Side-chain swaps in a nanobody against a Mucoraceae S9 peptidase domain

Target, the peptidase S9 prolyl oligopeptidase catalytic domain-containing protein: MIPRNILKTANSKLTFAYRAPPTATAAVTVCFIPGFRSDFTASNKADYIFEFAVEHQLGFLSWNHSRHGSVVDWYRDGLELIEKHPVDYIVGASMGLWIALLISRAVPVKGIVGIGGGVDFTERWLREQVPSECLSDRENVWRKPSAYDGSGYYDIRIDFLLNSRPALLLTKPQAVFKCPQVQLIHGANDYDAPIDTARQLYKYLLKHRVGKVSLIEVVDGDHRLSRSQDLALVGQTLQNIIAF

Starting nanobody: DVQLVESGGGLVQAGGSLRVSCAASGRNSLIASMGWFRQAPGKEREFVAAITYFGGRTYYADSVKGRFTISRDSAKNTVYLQMNSLKPEDTAVYYCAAADSSDTEIITNPSYMDYWGQGTQVTVSS

In silico complex, binder last:
């Protein structure tokens, strides 16, 4: 079971877990960043990465995003936590990949692995899915259908979408990611973040000269990539990056 | 939205010292570095100094190295430029700038800055 702590950042309290690297010599820490409205304490992916860290004598860091923030706030919270607990490799699930890439513009990391990664989706929702009547007041709430929530819906404030605009990644013309390698693992049957969005991100990262960029398309994979064979692929990918 | 506000410019005699400051405001910000550029009459805007938020690394143009010192107060979200041994050729409008990157190729290039202040005049008399 992943141990849990609470860190108070400038604007929020975060539930986080930290495991110091077991040895001081050549210490390596792996970070797991969960997706939108995810809980790392109840995540098969987070559990797998924690167990991977224990097995390979690595440190581990993960946290839940604050409930009331925007993507900008979640990026800032992550930076404060990494300042206290430096990380070498980041595994980002869905929105967690977006946060990882933003972090790498400010902080050098040795590698990033994306699992069903999703960037810029807040703007896509705002422009393509939010009913126009919701847009009249930034405090309005959009009830978005969701297969992942027991109620069948996520309640999403319009100000969350608007306040996330500064974090939009793909429209920034001059970006440098201080990360020598990014490995994207994406399901061909991902209907929440369609495979074309992964291919677009792959091309964007190549254009911005990330040293090594790969995209592994899992033919029968879904958005979650939580089958045992999916997690084994994630573990092998992470082991290959760290072995360098 | 991010705003950068400079203060502390003025007139000083050659050999003197001056300190300028820049306060950043705005809560939806990905700023990872802040710095100073300057523009003398008839010249292009040129890099002076920068500091990164993570790690506090500093960078200087050759023309000011050893005379100018950049520093940051993270609690006040403010950057300072201490200018010593000032020369008449240091006369310029000094602009605070910020970028959403800590990369050297971005933070030293005026074309890649994400935010700009309004500028403060520094005049060094002989």
């Amino acid at each position: 079971m992943i141990p849990r702590n609470i860190l108070k950042t400038a604007n929020s309290k975060l539930t986080f877990a930290y495991r110091a690297p077991p040895t001081a010599t050549a210490a390596v820490t792996v970070c797991f960043i969960p997706g939108f409205r995810s809980d790392f304490t109840a995540s098969n992916k987070a559990d797998y990465i924690f167990e991977f860290a224990v097995e390979h004598q690595l440190g581990f860091l993960s946290w839940n995003h604050s409930r009331h923030g925007s993507v900008v706030d979640w990026y800032r919270d992550g930076l404060e936590l990494i300042e206290k607990h430096p990380v070498d490799y980041i595994v980002g699930a869905s929105m967690g990949l977006w946060i990882a890439l933003l972090i790498s513009r400010a902080v050098p990391v040795k590698g990033i692995v994306g699992i069903g990664g999703g960037v810029d989706f807040t703007e896509r929702w705002l422009r393509e899915q939010v009913p126009s009547e919701c847009l009249s007041d930034r405090e309005n709430v959009w009830r978005k259908p969701s297969a992942y929530d027991g109620s069948g819906y996520y309640d999403i404030r319009i100000d969350f979408l608007l306040n996330s605009r500064p974090a939009l990644l793909l429209t920034k013309p001059q970006a440098v990611f201080k990360c020598p390698q990014v490995q994207l693992i994406h399901g061909a049957n991902d209907y929440d973040a369609p495979i074309d969005t992964a291919r677009q991100l792959y091309k964007y990262l190549l254009k911005h000269r990330v040293g090594k960029v790969s995209l592994i398309e899992v033919v029968d994979g879904d958005h979650r990539l939580s089958r045992s064979q999916d997690l084994a692929l994630v573990g092998q990918t992470l082991q290959n990056i760290i072995a360098f | 939205d991010v705003q950068l506000v400079e203060s502390g410019g003025g007139l000083v005699q050659a050999g003197g010292s001056l300190r300028v400051s820049c306060a950043a405001s705005g809560r939806n910000s990905l700023i990872a570095s802040m710095g100073w550029f300057r523009q003398a009459p008839g010249k292009e805007r040129e890099f002076v100094a920068a500091i990164t938020y993570f790690g506090g690394r500093t960078y200087y143009a050759d023309s000011v190295k050893g005379r100018f010192t950049i520093s940051r107060d993270s609690a006040k979200n403010t950057v300072y430029l201490q200018m010593n041994s000032l020369k008449p050729e240091d006369t310029a409008v000094y602009y605070c700038a910020a970028a959403d990157s800590s990369d050297t190729e971005i933070i030293t290039n005026p074309s890649y800055m994400d935010y700009w202040g309004q500028g403060t005049q520094v005049t060094v008399s002989s």

The site spanned target helices and loops, with hydrophobic patches flanked by charges. The nanobody set CDR1 against the target's Val72, Tyr75 and Pro166, CDR2 against Glu83 and Val107, and CDR3 along Arg105, Ala106 and the loop from Lys172 to Lys178. Numbering is sequential along each chain, with no antibody scheme. All structures and binding outcomes here were computed, and none was measured.

The first variant, L30Q/F54R, was predicted to bind far more loosely than the start. Leu30 in CDR1 had rested against the target's Val72, Tyr75, Leu102, Pro166 and Ala167, and Phe54 in CDR2 against its Glu83 and Val107. The variant had no reliable pose, perhaps because two hydrophobic anchors became polar at once.

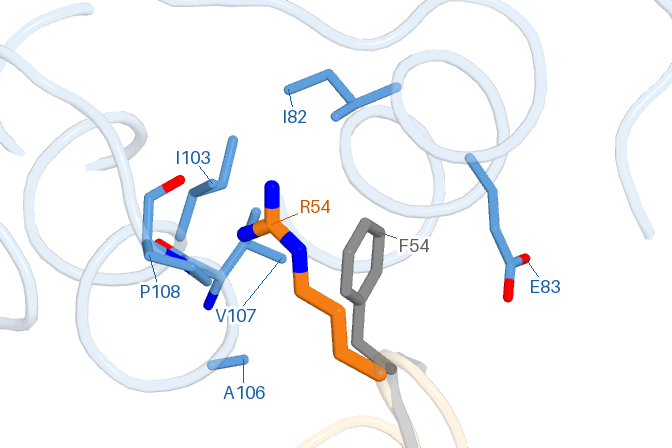
F54R overlaid on the earlier pose near target Ile82, Glu83 and Val107, with the old side chain gray, the new one orange and target residues blue. The close-ups each come from a single predicted structure, whose polar contacts are dashed; the text goes by what most predictions agree on, which may be fewer bonds.

L30Y/D100Y was modelled as highly unfavorable for binding, and the complex became uncertain. Tyrosine may have been too bulky for Leu30's patch, and at CDR3 position 100 it could not replace aspartate's salt bridge to the target's Lys172.

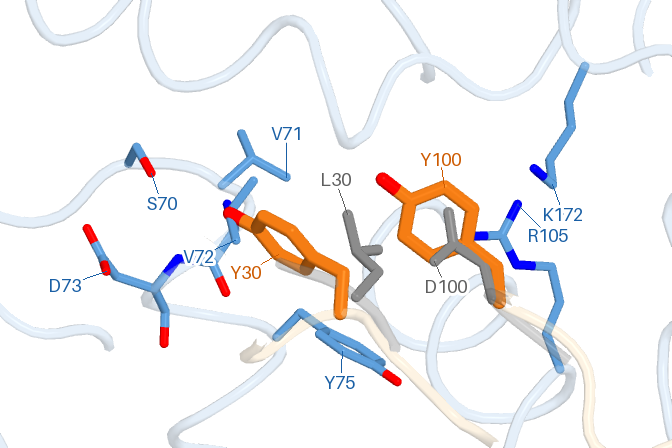
L30Y/D100Y overlaid on the earlier pose near target Val72, Tyr75 and Lys172.

N28I/F54Y greatly weakened predicted binding and left no dependable pose. Asn28 in CDR1 had lain against the target's Asn163 and Pro166, where a branched, nonpolar residue may fit poorly. Position 54 gained only a hydroxyl, but this pair could not separate the two effects.

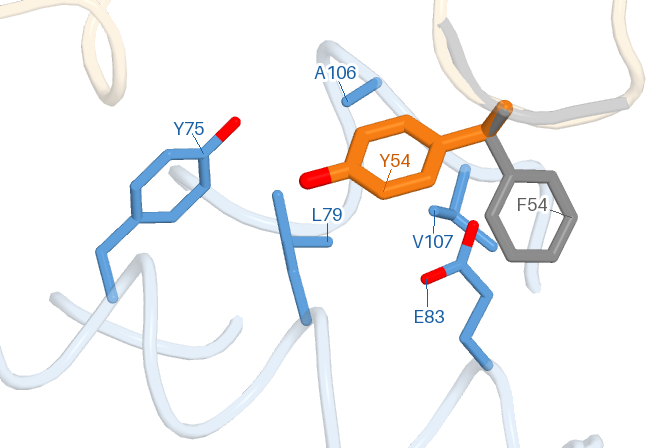
F54Y overlaid on the earlier pose near target Glu83, Ala106 and Val107.

After G55R/S101N the modelled interface was more stable, and this variant became the current lead. Gly55 in CDR2 had made no lasting contact, whereas arginine hydrogen-bonded to the backbone of the target's Glu83. Ser101 in CDR3 had only grazed the target's Arg105 and Val176, while asparagine packed against the former and hydrogen-bonded to the latter's backbone. The binder's Asp100 added a backbone hydrogen bond to Arg105. Both longer side chains seemed to reach unused polar partners.

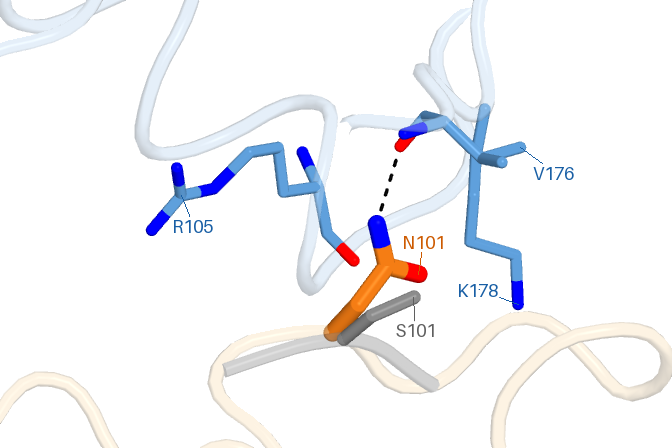
S101N with target Arg105, Val176 and Lys178.

N28D/F54Y was predicted to bind more tightly than the current lead and replaced it. Tyr54 kept phenylalanine's contacts with the target's Ile82, Glu83 and Val107 and added Pro108. Asp28 gave up asparagine's hydrogen bond to the target's Asn163 backbone and merely brushed Val72, and the binder's Tyr112 left the target's Gln174. The wider ring contact may have helped. Since F54Y also appeared here, isoleucine was the likelier problem in N28I/F54Y.

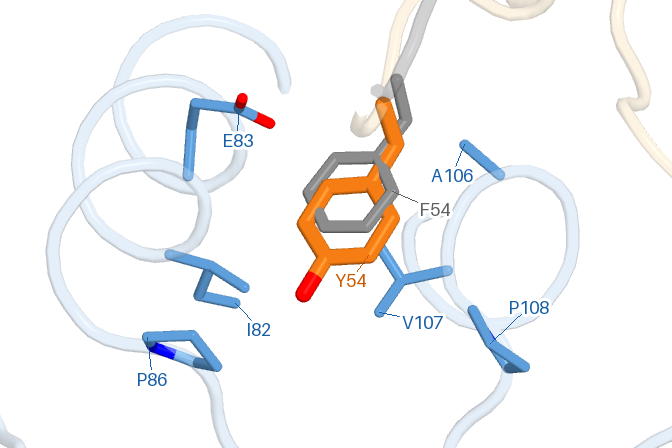
F54Y with target Ile82, Glu83, Val107 and Pro108.

Y54E/S102V was computed to be very unfavorable for binding, with no trustworthy pose. Glutamate replaced the binder's ring with a negative charge beside the target's Glu83. Ser102 in CDR3 had hydrogen-bonded to the backbone of the target's Arg105 and Ala106, a snug polar setting that probably suited valine poorly.

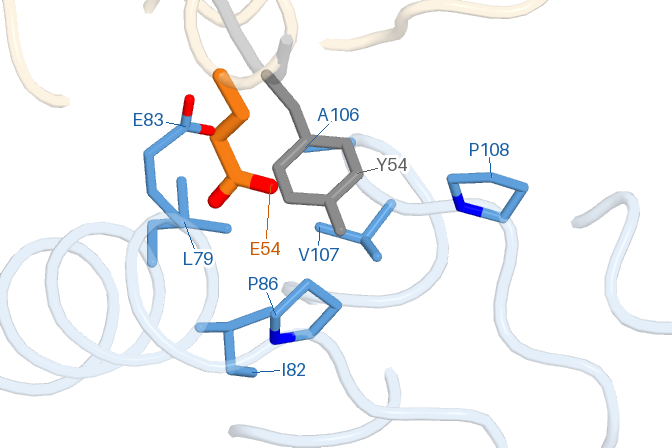
Y54E overlaid on the earlier pose near target Ile82, Glu83 and Pro108.

R55Y/I106H sharply weakened binding in the prediction. Tyr55 lost arginine's hydrogen bond and only skimmed the target's Ile82, Glu83 and Pro86. His106 in CDR3 still met the target's Val176, as isoleucine had. The binder's Tyr54 left Pro108, and its Glu105 lost salt bridges to the target's Lys178 and Arg209, suggesting that both loops had loosened.

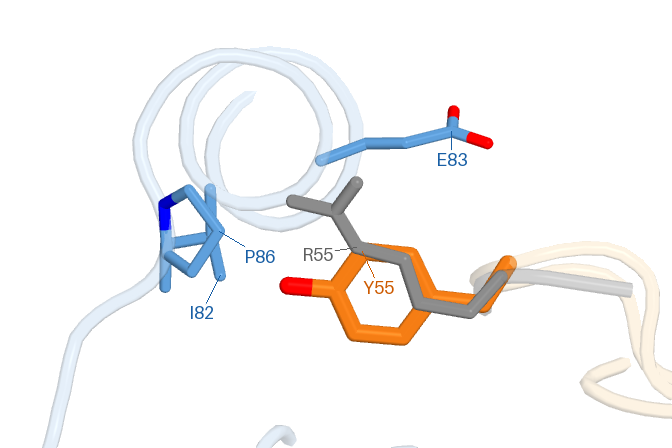
R55Y with target Ile82, Glu83 and Pro86.

The predicted interface after Y53K/Y54W was much less stable. In CDR2, Lys53 lost tyrosine's faint touch on the target's Glu83, while Trp54 kept all the previous ring contacts. The binder's Glu105 again lost both salt bridges, but its Ser102, Asp103 and Tyr112 gained contacts. These mixed changes did not readily explain so large a drop.

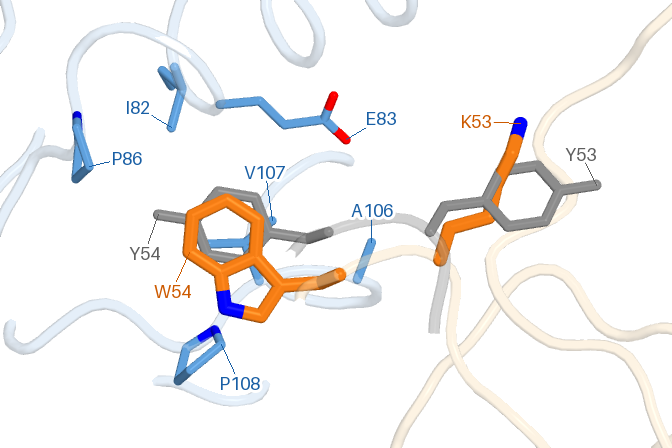
Y53K/Y54W with target Ile82, Glu83, Val107 and Pro108.

With S102D/D103E the nanobody was expected to bind far more loosely, and its placement was unresolved. Aspartate could not donate a hydrogen bond as the serine hydroxyl could, and may have been repelled by the target's backbone carbonyls at Arg105 and Ala106. Glutamate lengthened a CDR3 side chain that already lay against the target's Lys178.

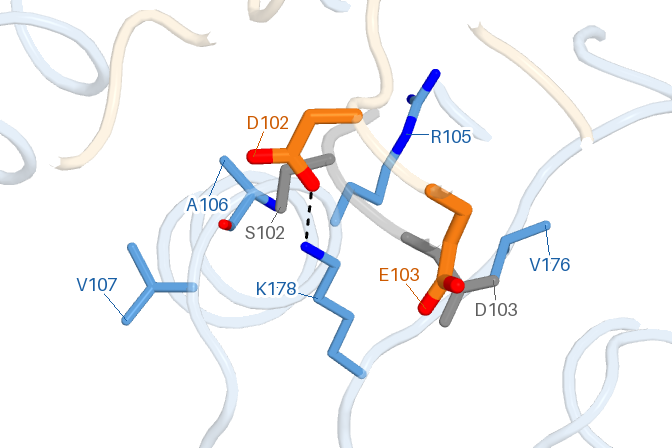
S102D/D103E with target Arg105, Ala106 and Lys178.

A32F/N101K was strongly unfavorable for predicted binding and gave no credible pose. Ala32 in CDR1 had sat against the target's Ala106, probably leaving little room for a ring. Lysine removed the asparagine that bonded to the target's Val176 backbone and put a positive charge near its Arg105.

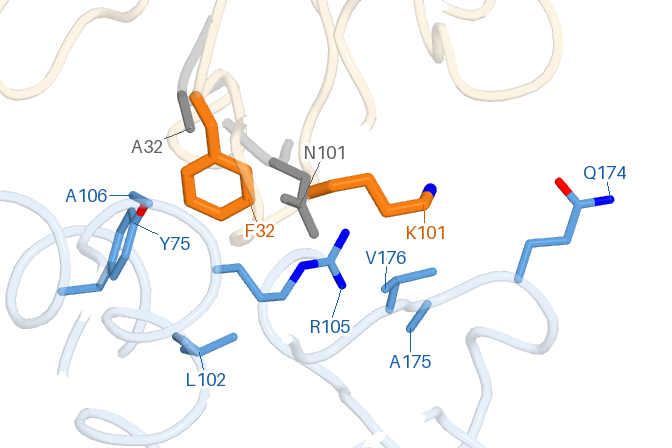
A32F/N101K overlaid on the earlier pose near target Arg105, Ala106 and Val176.

Y53L/I106Y weakened modelled binding by a wide margin, leaving the pose in doubt. The binder's Tyr53 had scarcely reached the target's Glu83, while its Ile106 had packed against the target's Val176. As with histidine, a polar ring at 106 may have matched that valine poorly.

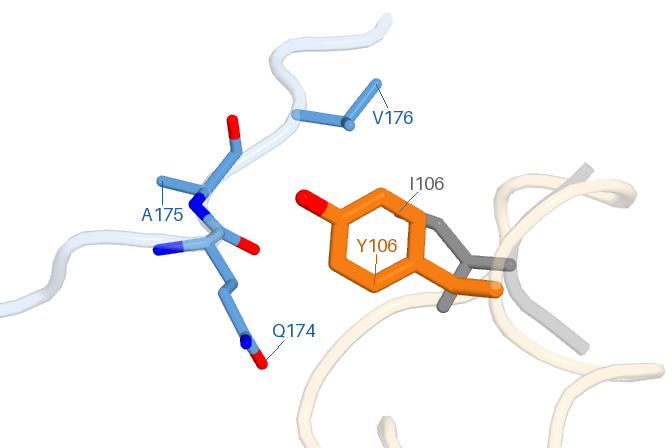
I106Y with target Gln174, Ala175 and Val176.

G56S/I106L gave a more stable computed interface and became the current lead. Position 56 in CDR2 made no persistent contact before or after, and Leu106 kept isoleucine's contact with the target's Val176. The binder's Tyr112 joined it there, and its Arg55 formed a salt bridge with the target's Glu83, although its Glu105 lost the one to Arg209. The benefit may have come indirectly, through how the loops settled.

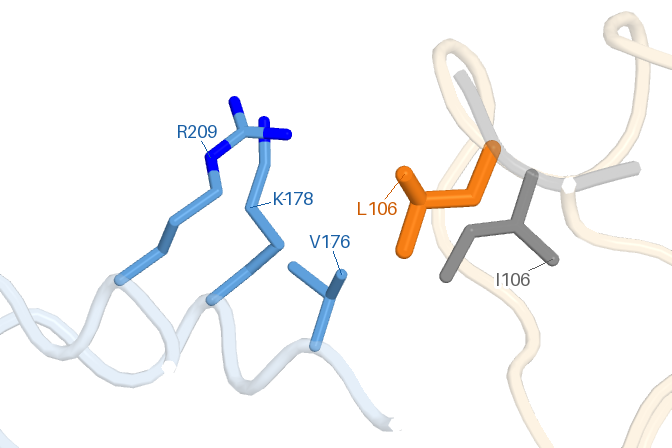
I106L with target Val176, Lys178 and Arg209.

R27V/Y54R was predicted to bind much more loosely, with no well-defined complex. Valine removed a salt bridge between CDR1's Arg27 and the target's Asp73. Arginine again replaced the ring at 54, and any attraction to the target's Glu83 apparently could not offset the combined losses.

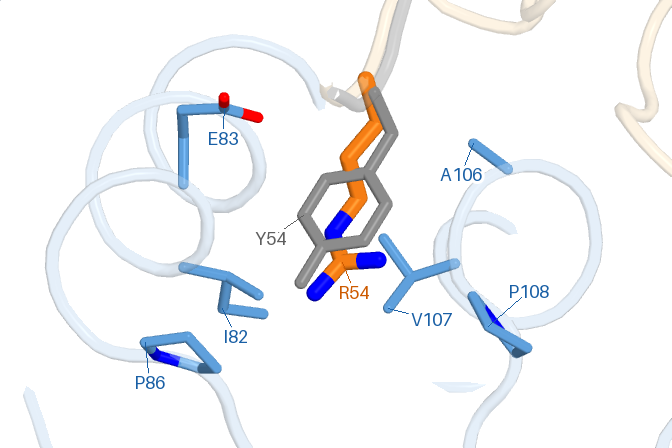
Y54R overlaid on the earlier pose near target Ile82, Glu83 and Val107.

D28N/Y53L was unfavorable for modelled binding. Asn28 hydrogen-bonded to the target's Asn163 and packed against it and Pro166, which aspartate had only brushed. Leu53 stayed as marginal as tyrosine. The binder's Leu30 gained the target's Leu102 but lost a backbone hydrogen bond to Tyr75, and its Asp100 regained one to Arg105. Its Ser102 and Tyr112 lost packing on the target's Ala106 and Val176. Closer contact at 28 thus did not ensure a better result.

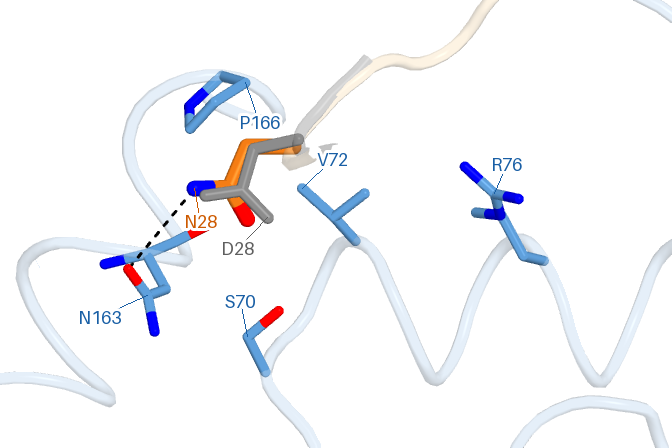
D28N with target Val72, Asn163 and Pro166.

S29R/L30F greatly weakened predicted binding. Ser29 in CDR1 had hydrogen-bonded to the target's Arg76, and arginine put a like charge there instead. Phe30 kept the target's Val72 and Tyr75 and reached Leu102 and Arg105, but lost Pro166 and the backbone bond to Tyr75. CDR3 traded some contacts for others. Charge repulsion and added bulk were both plausible causes.

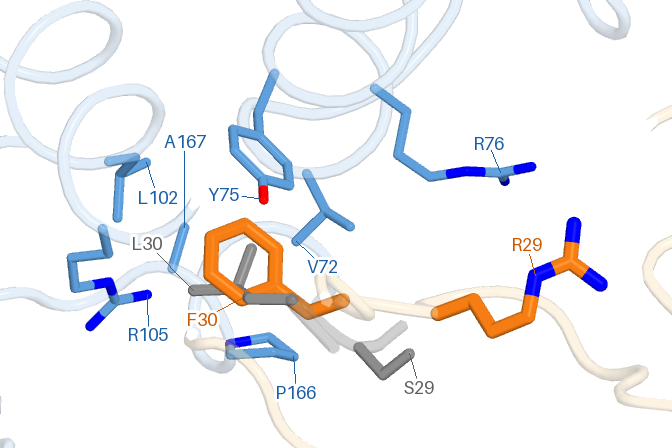
S29R/L30F with target Val72, Tyr75, Arg76 and Pro166.

The best design carried N28D/F54Y/G55R/G56S/S101N/I106L. It had a confidently modelled interface and was predicted to bind far better than the start.

Final nanobody: DVQLVESGGGLVQAGGSLRVSCAASGRDSLIASMGWFRQAPGKEREFVAAITYYRSRTYYADSVKGRFTISRDSAKNTVYLQMNSLKPEDTAVYYCAAADNSDTELITNPSYMDYWGQGTQVTVSS

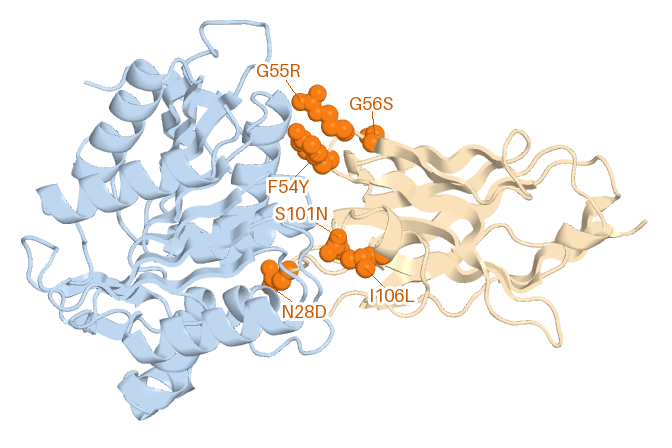
The final complex, with the target pale blue, the binder pale orange and the changed side chains as orange spheres.

The predictions favored three hydrophobic anchors on the binder: leucine at 30 against the target's Val72, Tyr75 and Pro166, tyrosine or phenylalanine at 54 over Ile82 and Val107, and an aliphatic residue at 106 against Val176. They favored a small Ala32 facing the target's Ala106, and compact hydrogen-bonding residues at 29, 101 and 102 for its Arg76 and the backbone of Arg105, Ala106 and Val176. Charges were complementary, with the binder's Arg27 and Arg55 meeting Asp73 and Glu83, its Asp100 meeting Lys172, and its Asp103 and Glu105 meeting Lys178. The predictions disfavored variants with rings at 30, 32 or 106, a charge at 54, positive residues beside the target's arginines, or a replacement for Tyr53 or Ser102. Because every swap came paired with another, each single-position preference remains an inference.